Side-chain edits in a minibinder against a bacterial DUF433 protein

A methionine near the end of the target chain sits on a helix, surrounded by side chains from the first and third helices of a 92-residue minibinder. The target is a bacterial DUF433 domain-containing protein, and the sequence shown may be just one domain of it.

Target sequence: MAEINVLSVISRSPEVMGGTPVFLGTRVPVATLLDYLKAGDSINDFLAGFPTVTKDQVVVVIEGLGQQMMDGAALR

Starting binder sequence: SRLLRTAKGMATFLNRVADLVRKAGEESDDPEDKRLVKEHFRRLAEFEEAIENAAYISEEFLMKKMQEVHESFKKVFKRIIKARKKKKAANQ

Co-folded model of the target and the binder:
């Protein structure tokens, strides 16, 4: 059974930042998380700066983005 | 090509989380965690090399390298999540 479903923790709506993926229930872009991690900041540092996002959402996104890219590459 | 674009996106993602992985290996006292982190960075380097050489390799080879680095990331990330729970419990 597939354990990871990124769609359960993100949303895309034209009314929210032009359809940019955000954490569900927030206006915080998923790309902001990736920028924090690239800068060497921790998941906990990100969560402190964006308290509307949960740790579980972050974990699901990190695992799910990798799987989504693999699924997209395999499906043609 | 679409596969190459996807591979570059995966490499971008993995590089954005690389410091998370590196720190986990440095902070862990578990030799298995250190081994898995070392293996992951080896796979990442191989994947990045495959991307650089995309004009000279098959799409099947590039896909294989992408699969390998993704599997190593999943193993390491599971260790990161588990280690953080254990560390938090010990501090309680």
């Amino acid at each position: 059974m597939a354990e990871i479903n990124v769609l359960s923790v993100i949303s895309r709506s034209p009314e929210v930042m032009g359809g940019t993926p955000v954490f569900l229930g927030t206006r915080v872009p998923v790309a902001t998380l990736l920028d924090y991690l690239k800068a060497g900041d921790s998941i906990n540092d990100f969560l402190a700066g964006f308290p509307t996002v949960t740790k579980d959402q972050v974990v699901v996104v990190i695992e799910g983005l990798g799987q989504q890219m693999m699924d997209g590459a395999a499906l043609r | 090509s679409r596969l190459l674009r996807t591979a570059k996106g995966m490499a971008t993602f993995l590089n954005r989380v690389a410091d998370l992985v590196r720190k986990a290996g440095e902070e862990s006292d578990d030799p298995e965690d250190k081994r898995l982190v070392k293996e992951h960075f080896r796979r990442l380097a191989e994947f990045e090399e495959a991307i650089e050489n995309a004009a000279y390799i098959s799409e099947e080879f590039l896909m294989k390298k992408m699969q390998e680095v993704h599997e190593s990331f999943k193993k390491v990330f599971k260790r990161i999540i588990k280690a953080r729970k254990k560390k938090k419990a010990a501090n309680q």

That methionine is target Met70, and the site runs from target Arg76 past Ile62 and Val59 to the region around Lys38. All structures and binding outcomes here come from computation, not from experiment. Each candidate is made by editing the running best binder, initially the starting design, and is compared with it.

Candidate 1. Arg16Met and Arg42Glu come together. Binder Arg16, in helix 1, contacts target Leu34 and Lys38 and forms a salt bridge with Asp35, while binder Arg42, in helix 2, has no lasting target contact. Is this variant predicted to be the better binder? Prediction: No, worse. It cannot be placed reliably on the target, so its contacts are unknown. Losing the salt bridge is a plausible cause, though the edits are not tested separately. Neither is kept.

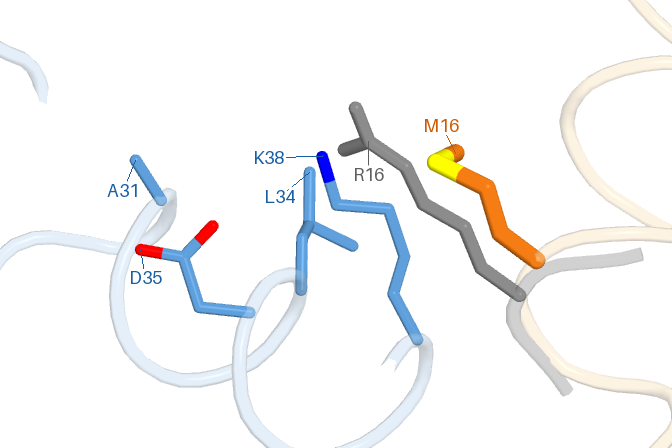
Arg16Met near target Leu34, Asp35 and Lys38, with the old side chain in gray, the new one in orange and target residues in blue. The close-ups each come from a single predicted structure, whose polar contacts are dashed; only those that persist from model to model count as bonds in the text.

Candidate 2. Arg84Glu reverses a charge in helix 3, where the arginine only grazes target Ile43. Is this variant going to bind worse? Prediction: No, it is expected to bind better. Glu84 rests against target Asn44 and hydrogen-bonds to it, while binder Arg2 gains a hydrogen bond to the backbone of target Arg76. The new bonds probably help, and a negative charge may also suit nearby target Lys55. Arg84Glu joins the running best.

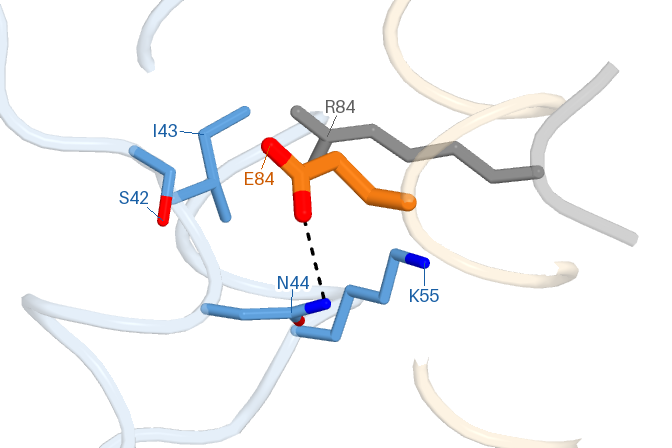
Arg84Glu beside target Ile43, Asn44 and Lys55.

Candidate 3. Phe13Ser puts a small polar side chain in helix 1, where the aromatic ring lies against target Ile62, Leu65 and Met69. What is the consequence for binding? Prediction: Greatly reduced binding. No dependable model of the complex emerges. Serine is presumably too small and polar to cover this hydrophobic patch, and Phe13 stays.

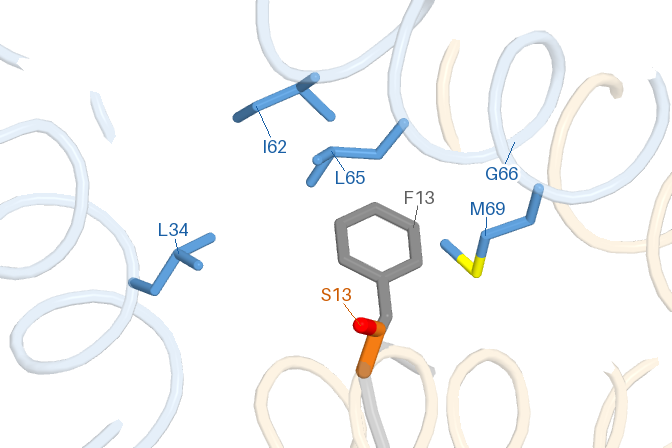
Phe13Ser facing target Ile62, Leu65 and Met69.

Candidate 4. His70Val replaces a helix 3 ring that lies across target Gly66, Gln67 and Met70. Does this make a better binder? Prediction: No, a far worse one. The variant's position on the target is uncertain. A short, branched valine may fail to reach the surface that histidine covers, especially over a glycine, which has no side chain to meet it. The binder keeps His70.

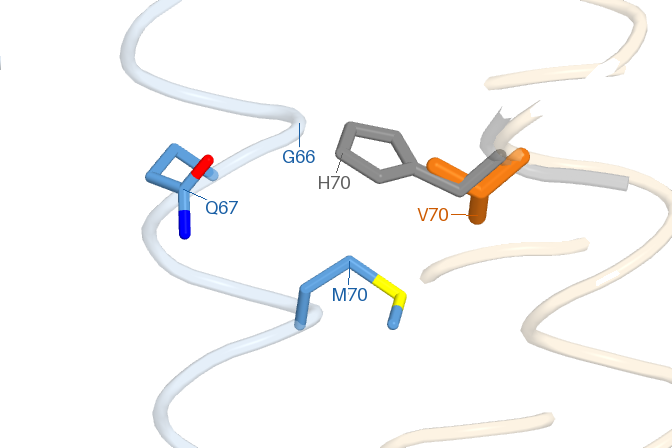
His70Val opposite target Gly66, Gln67 and Met70.

Candidate 5. Arg2Asp changes the start of helix 1, where the arginine hydrogen-bonds to the backbone of target Arg76. Is binding going to suffer? Prediction: No, the two bind about equally. Asp2 makes only glancing contact with target Arg76. The lost bond may be worth little so near the chain ends, or the more compatible charge may offset it. The edit is set aside.

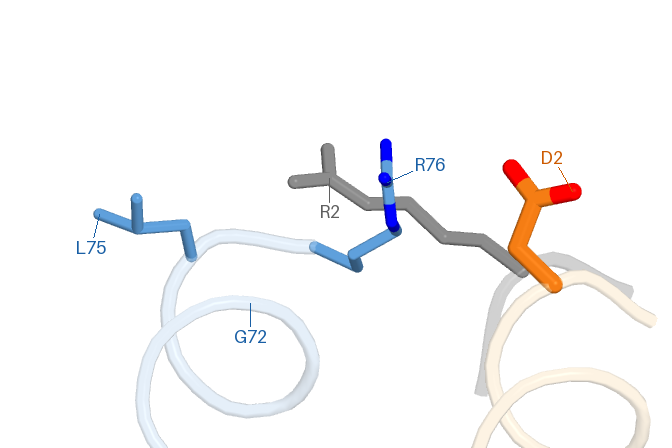
Arg2Asp near target Gly72, Leu75 and Arg76.

Candidate 6. Arg2Glu puts a longer acidic side chain in place of the same arginine, with its bond to the backbone of target Arg76. How does binding respond? Prediction: Essentially unaltered binding. Glu2 lies against target Arg76 and forms a salt bridge with it, and binder Arg16 picks up contact with target Leu34. A salt bridge at the rim may bring little because water competes for both charges. Arg2 remains.

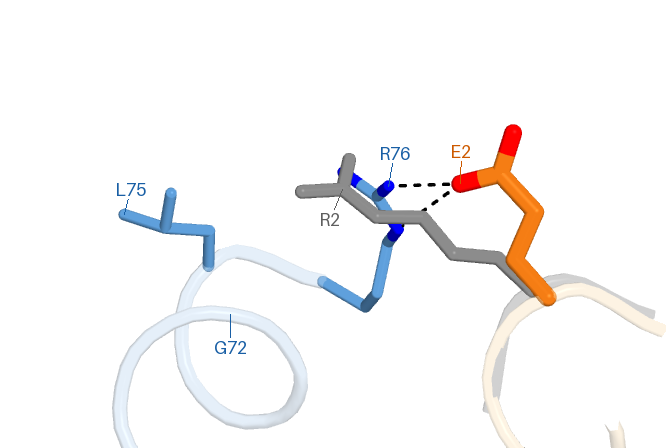
Arg2Glu near target Gly72, Leu75 and Arg76.

Candidate 7. Asp19His and Leu20Asn alter neighbors in helix 1. Asp19 skims the target from Leu37 to Gly40, and binder Leu20 rests on target Leu37. Is the pair predicted to improve binding? Prediction: No, binding is worse. His19 contacts target Lys38, Ala39 and Gly40, while binder Asn20 touches target Leu37 and hydrogen-bonds to the backbone there and at Asp41. Binder Arg2 loses its bond to target Arg76. The added polar contacts may not repay the loss of a hydrophobic leucine, but either edit could be responsible. Both are dropped.

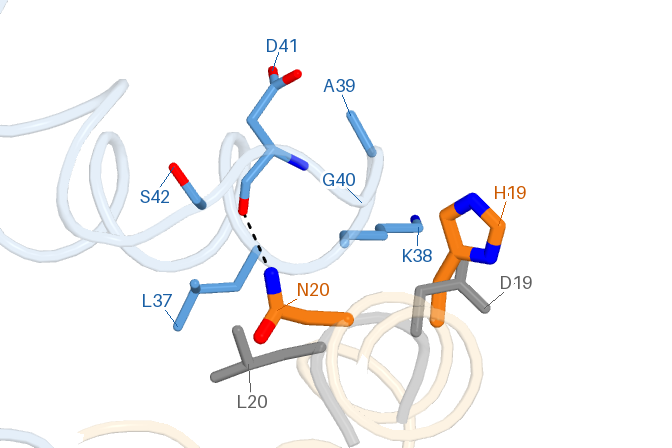
Asp19His and Leu20Asn along the target from Leu37 to Ser42.

Candidate 8. Phe77Leu and Lys88Arg both fall in helix 3. Phe77 contacts target Ile43, Val59, Ile62 and Glu63, whereas binder Lys88 hardly reaches target Asn44. Is this variant going to bind worse? Prediction: No, better. The binder shifts, with Leu77 retaining all those partners except target Ile43, and Arg88 forming a salt bridge with target Asp56. Helix 1 adjusts too: Phe13 gains target Gly66, Thr6 leaves target Met69, and Arg2 moves its bond to the backbone of target Leu75. The salt bridge and the smaller leucine could each favor this seating, so neither gets sole credit. Both are carried forward.

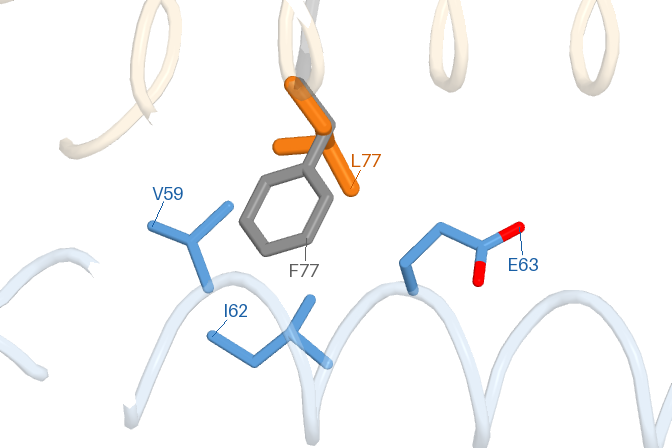
Phe77Leu against target Val59, Ile62 and Glu63, with the old binder laid onto the new pose.

Candidate 9. Arg88Met removes the helix 3 charge that pairs with target Asp56. What does that do to binding? Prediction: Sharply reduced binding. No trustworthy bound arrangement is found. Methionine is long but uncharged, which suggests that the salt bridge helps anchor this end of the helix. Arg88 is retained.

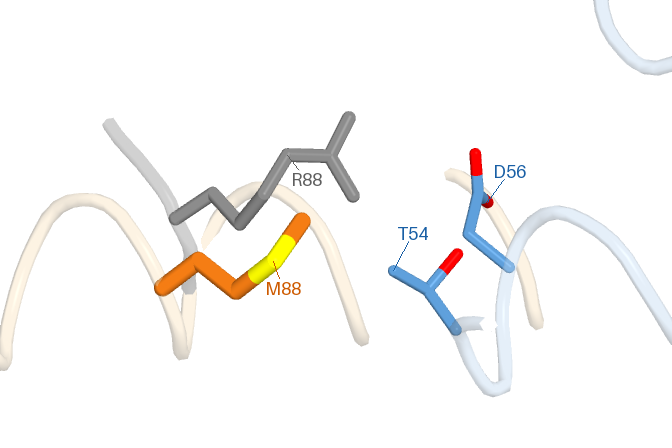
Arg88Met beside target Thr54 and Asp56.

Candidate 10. Thr6Met lengthens a helix 1 side chain that sits on target Ala73. Is this the better binder? Prediction: No, a comparable one. Met6 reaches target Gly72 as well as Ala73, and binder Met66 also meets that alanine. These small residues probably offer little extra surface to bury. The running best keeps Thr6.

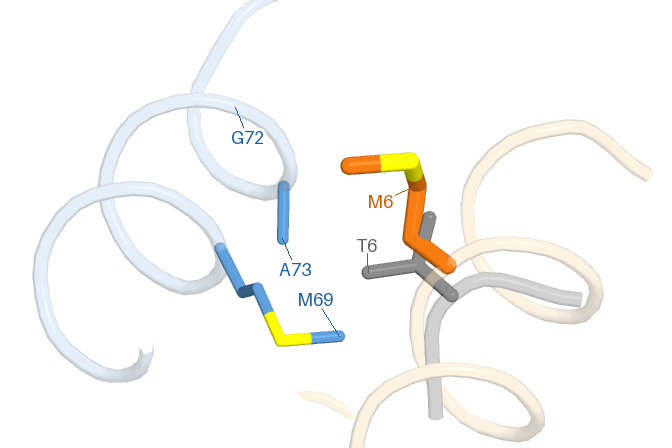
Thr6Met near target Met69, Gly72 and Ala73.

Candidate 11. Val17Leu is paired with Arg88Asn. In the running best, Val17 of helix 1 touches target Ile43 and Ile62, and Arg88 of helix 3 pairs with target Asp56. Is binding going to weaken? Prediction: Yes, by a large margin. The binder moves, leaving Leu17 on target Leu37 and Asn88 hydrogen-bonded to target Asn44. Binder Leu20 loses target Ile43 and Val59, and binder Phe13 loses target Gly66. The missing salt bridge would fit candidate 9, although the bulkier leucine may also disturb the packing. Neither edit is adopted.

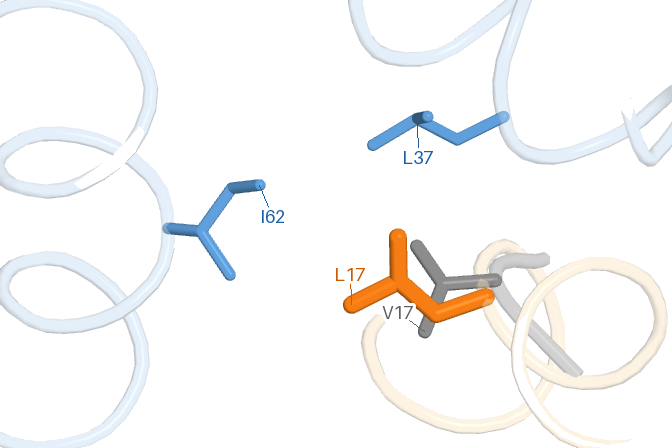
Val17Leu near target Leu37 and Ile62, with the old binder laid onto the new pose.

Candidate 12. Gln67Met swaps a polar helix 3 residue lying against target Met70 for a hydrophobic one. What is the effect on binding? Prediction: Little or no change. Met67 touches the same target methionine, so side chains of similar length seem to serve equally here. The binder keeps Gln67.

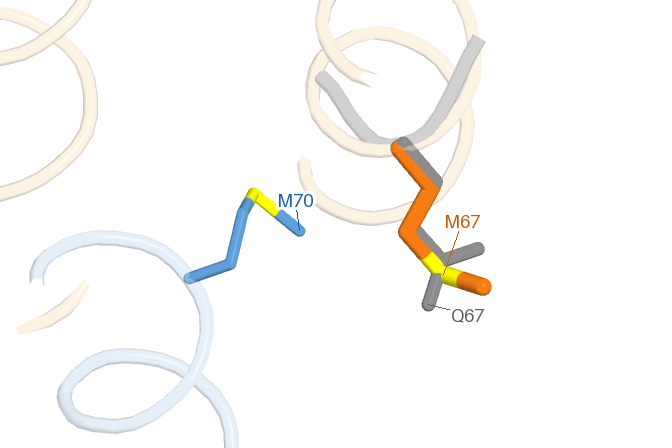
Gln67Met beside target Met70.

Candidate 13. Phe73Leu shrinks a helix 3 side chain that contacts target Ile62. Is the variant predicted to bind better? Prediction: No, about as well. Leu73 has no consistent target contact, and binder Arg2, Arg16 and Leu20 also lose interactions. Binder Ile80, however, settles against target Lys55 and Val59, which may compensate. Phe73 stays.

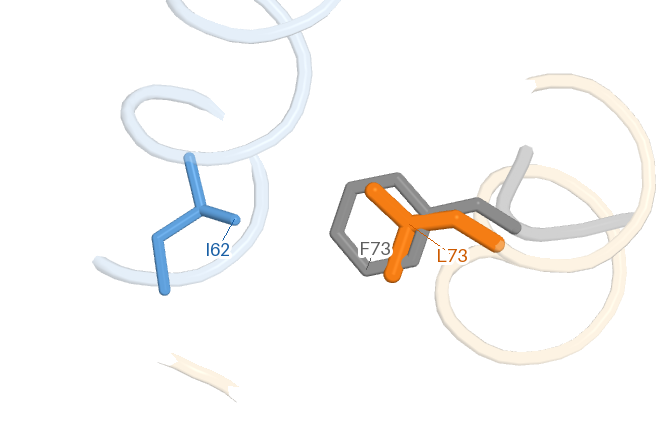
Phe73Leu near target Ile62.

Candidate 14. Arg2Ser comes with Met66Ile. Binder Arg2 hydrogen-bonds to the backbone of target Leu75, and binder Met66, in helix 3, leans on target Met70. Is this variant going to bind worse? Prediction: Yes, far worse. Its placement is too uncertain to reveal contacts. Because position 2 tolerates other edits in candidates 5 and 6, suspicion falls on the branched isoleucine, which lacks methionine's reach and flexibility. That edit is not tested alone, however. Both are discarded.

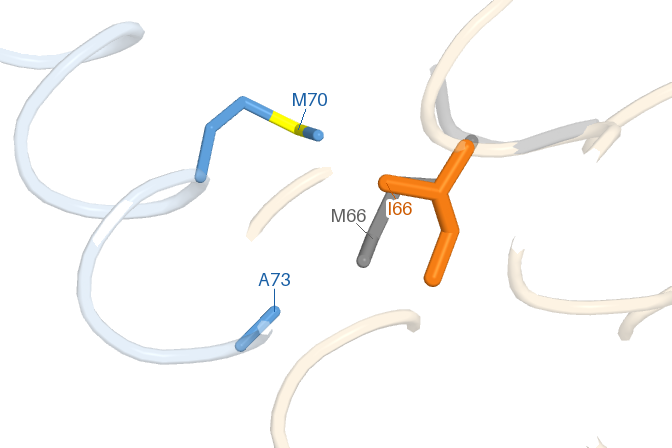
Met66Ile near target Met70 and Ala73, with the variant laid onto the earlier design's pose.

Candidate 15. Lys23Glu reverses a charge in helix 1, where the lysine just brushes target Asn44. What follows for binding? Prediction: Enhanced binding. Glu23 hydrogen-bonds to target Asn44, while binder Arg2 trades its bond to target Leu75 for contact with the like-charged Arg76. A carboxylate is a good acceptor for an amide's hydrogen, which may explain the gain. Lys23Glu enters the running best.

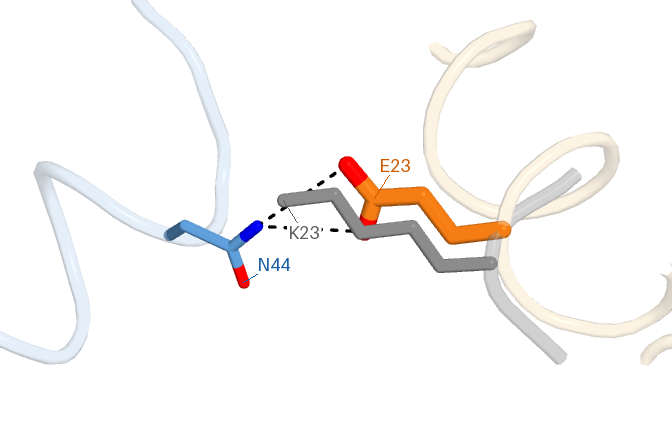
Lys23Glu beside target Asn44.

Candidate 16. Ile81Tyr and Lys85Thr lie a turn apart in helix 3. Ile81 covers target Val59 and Val60, and binder Lys85 scarcely meets target Asp56. Is this the stronger binder? Prediction: No, it is comparable. Tyr81 contacts target Ile4, Asp56 and Val60, and binder Thr85 rests on target Asp56. Other contacts appear elsewhere, but binder positions 20 and 81 both lose target Val59, so gains and losses may cancel. The running best is unchanged.

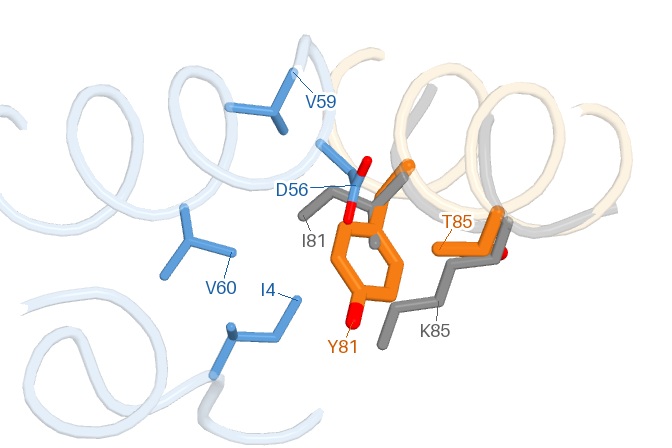
Ile81Tyr and Lys85Thr among target Ile4, Asp56, Val59 and Val60.

Candidate 17. Thr6Ile in helix 1 accompanies Met63Phe in helix 3. Both old residues touch target Ala73, and the methionine also reaches target Ala74. Is binding going to be poorer? Prediction: No, about equal. The new residues keep those contacts, and Phe63 adds target Met70. Binder Met66 gains target Ala73, while binder Arg2 leaves target Arg76. Extra hydrophobic bulk seems to bring little at this edge, and neither edit is kept.

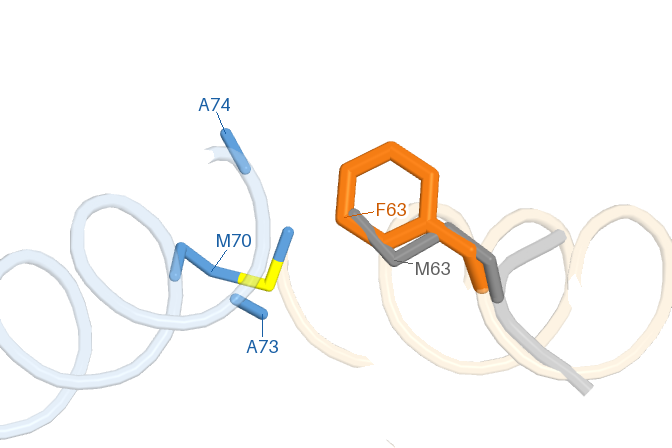
Met63Phe against target Met70, Ala73 and Ala74.

The best design overall is candidate 15, which carries Lys23Glu, Phe77Leu, Arg84Glu and Lys88Arg. It is predicted to bind far better than the starting design, and its interface is modelled with confidence.

Final binder sequence: SRLLRTAKGMATFLNRVADLVREAGEESDDPEDKRLVKEHFRRLAEFEEAIENAAYISEEFLMKKMQEVHESFKKVLKRIIKAEKKKRAANQ

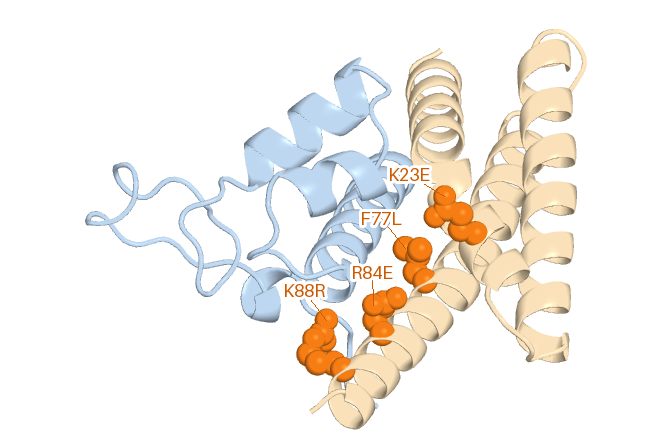
The whole final complex, with the target in pale blue, the binder in pale orange and side chains that differ from the start as orange spheres.

The predictions favor a binder that covers the target's helical face from Val59 to Met70. That means a large hydrophobic residue at binder position 13, histidine rather than valine at 70 and, judging only from paired edits, methionine at 66 and leucine at 20. Binder Met10, Leu77 and Ile81 also line this surface in the model.

Beside that core, the predictions favor polar partners: binder Arg88 for target Asp56, binder Glu23 for target Asn44, and binder Glu84, which in the final model forms a salt bridge with target Lys55. Binder Arg16, against target Lys38, is probably worth keeping too.

An acid at binder position 2, and the edits tried at 6, 63, 67, 73, 81 and 85, leave predicted binding much the same, even when they add contacts. The changes the predictions most clearly disfavor are a small polar residue at binder position 13, a short branched one at 70 and an uncharged one at 88.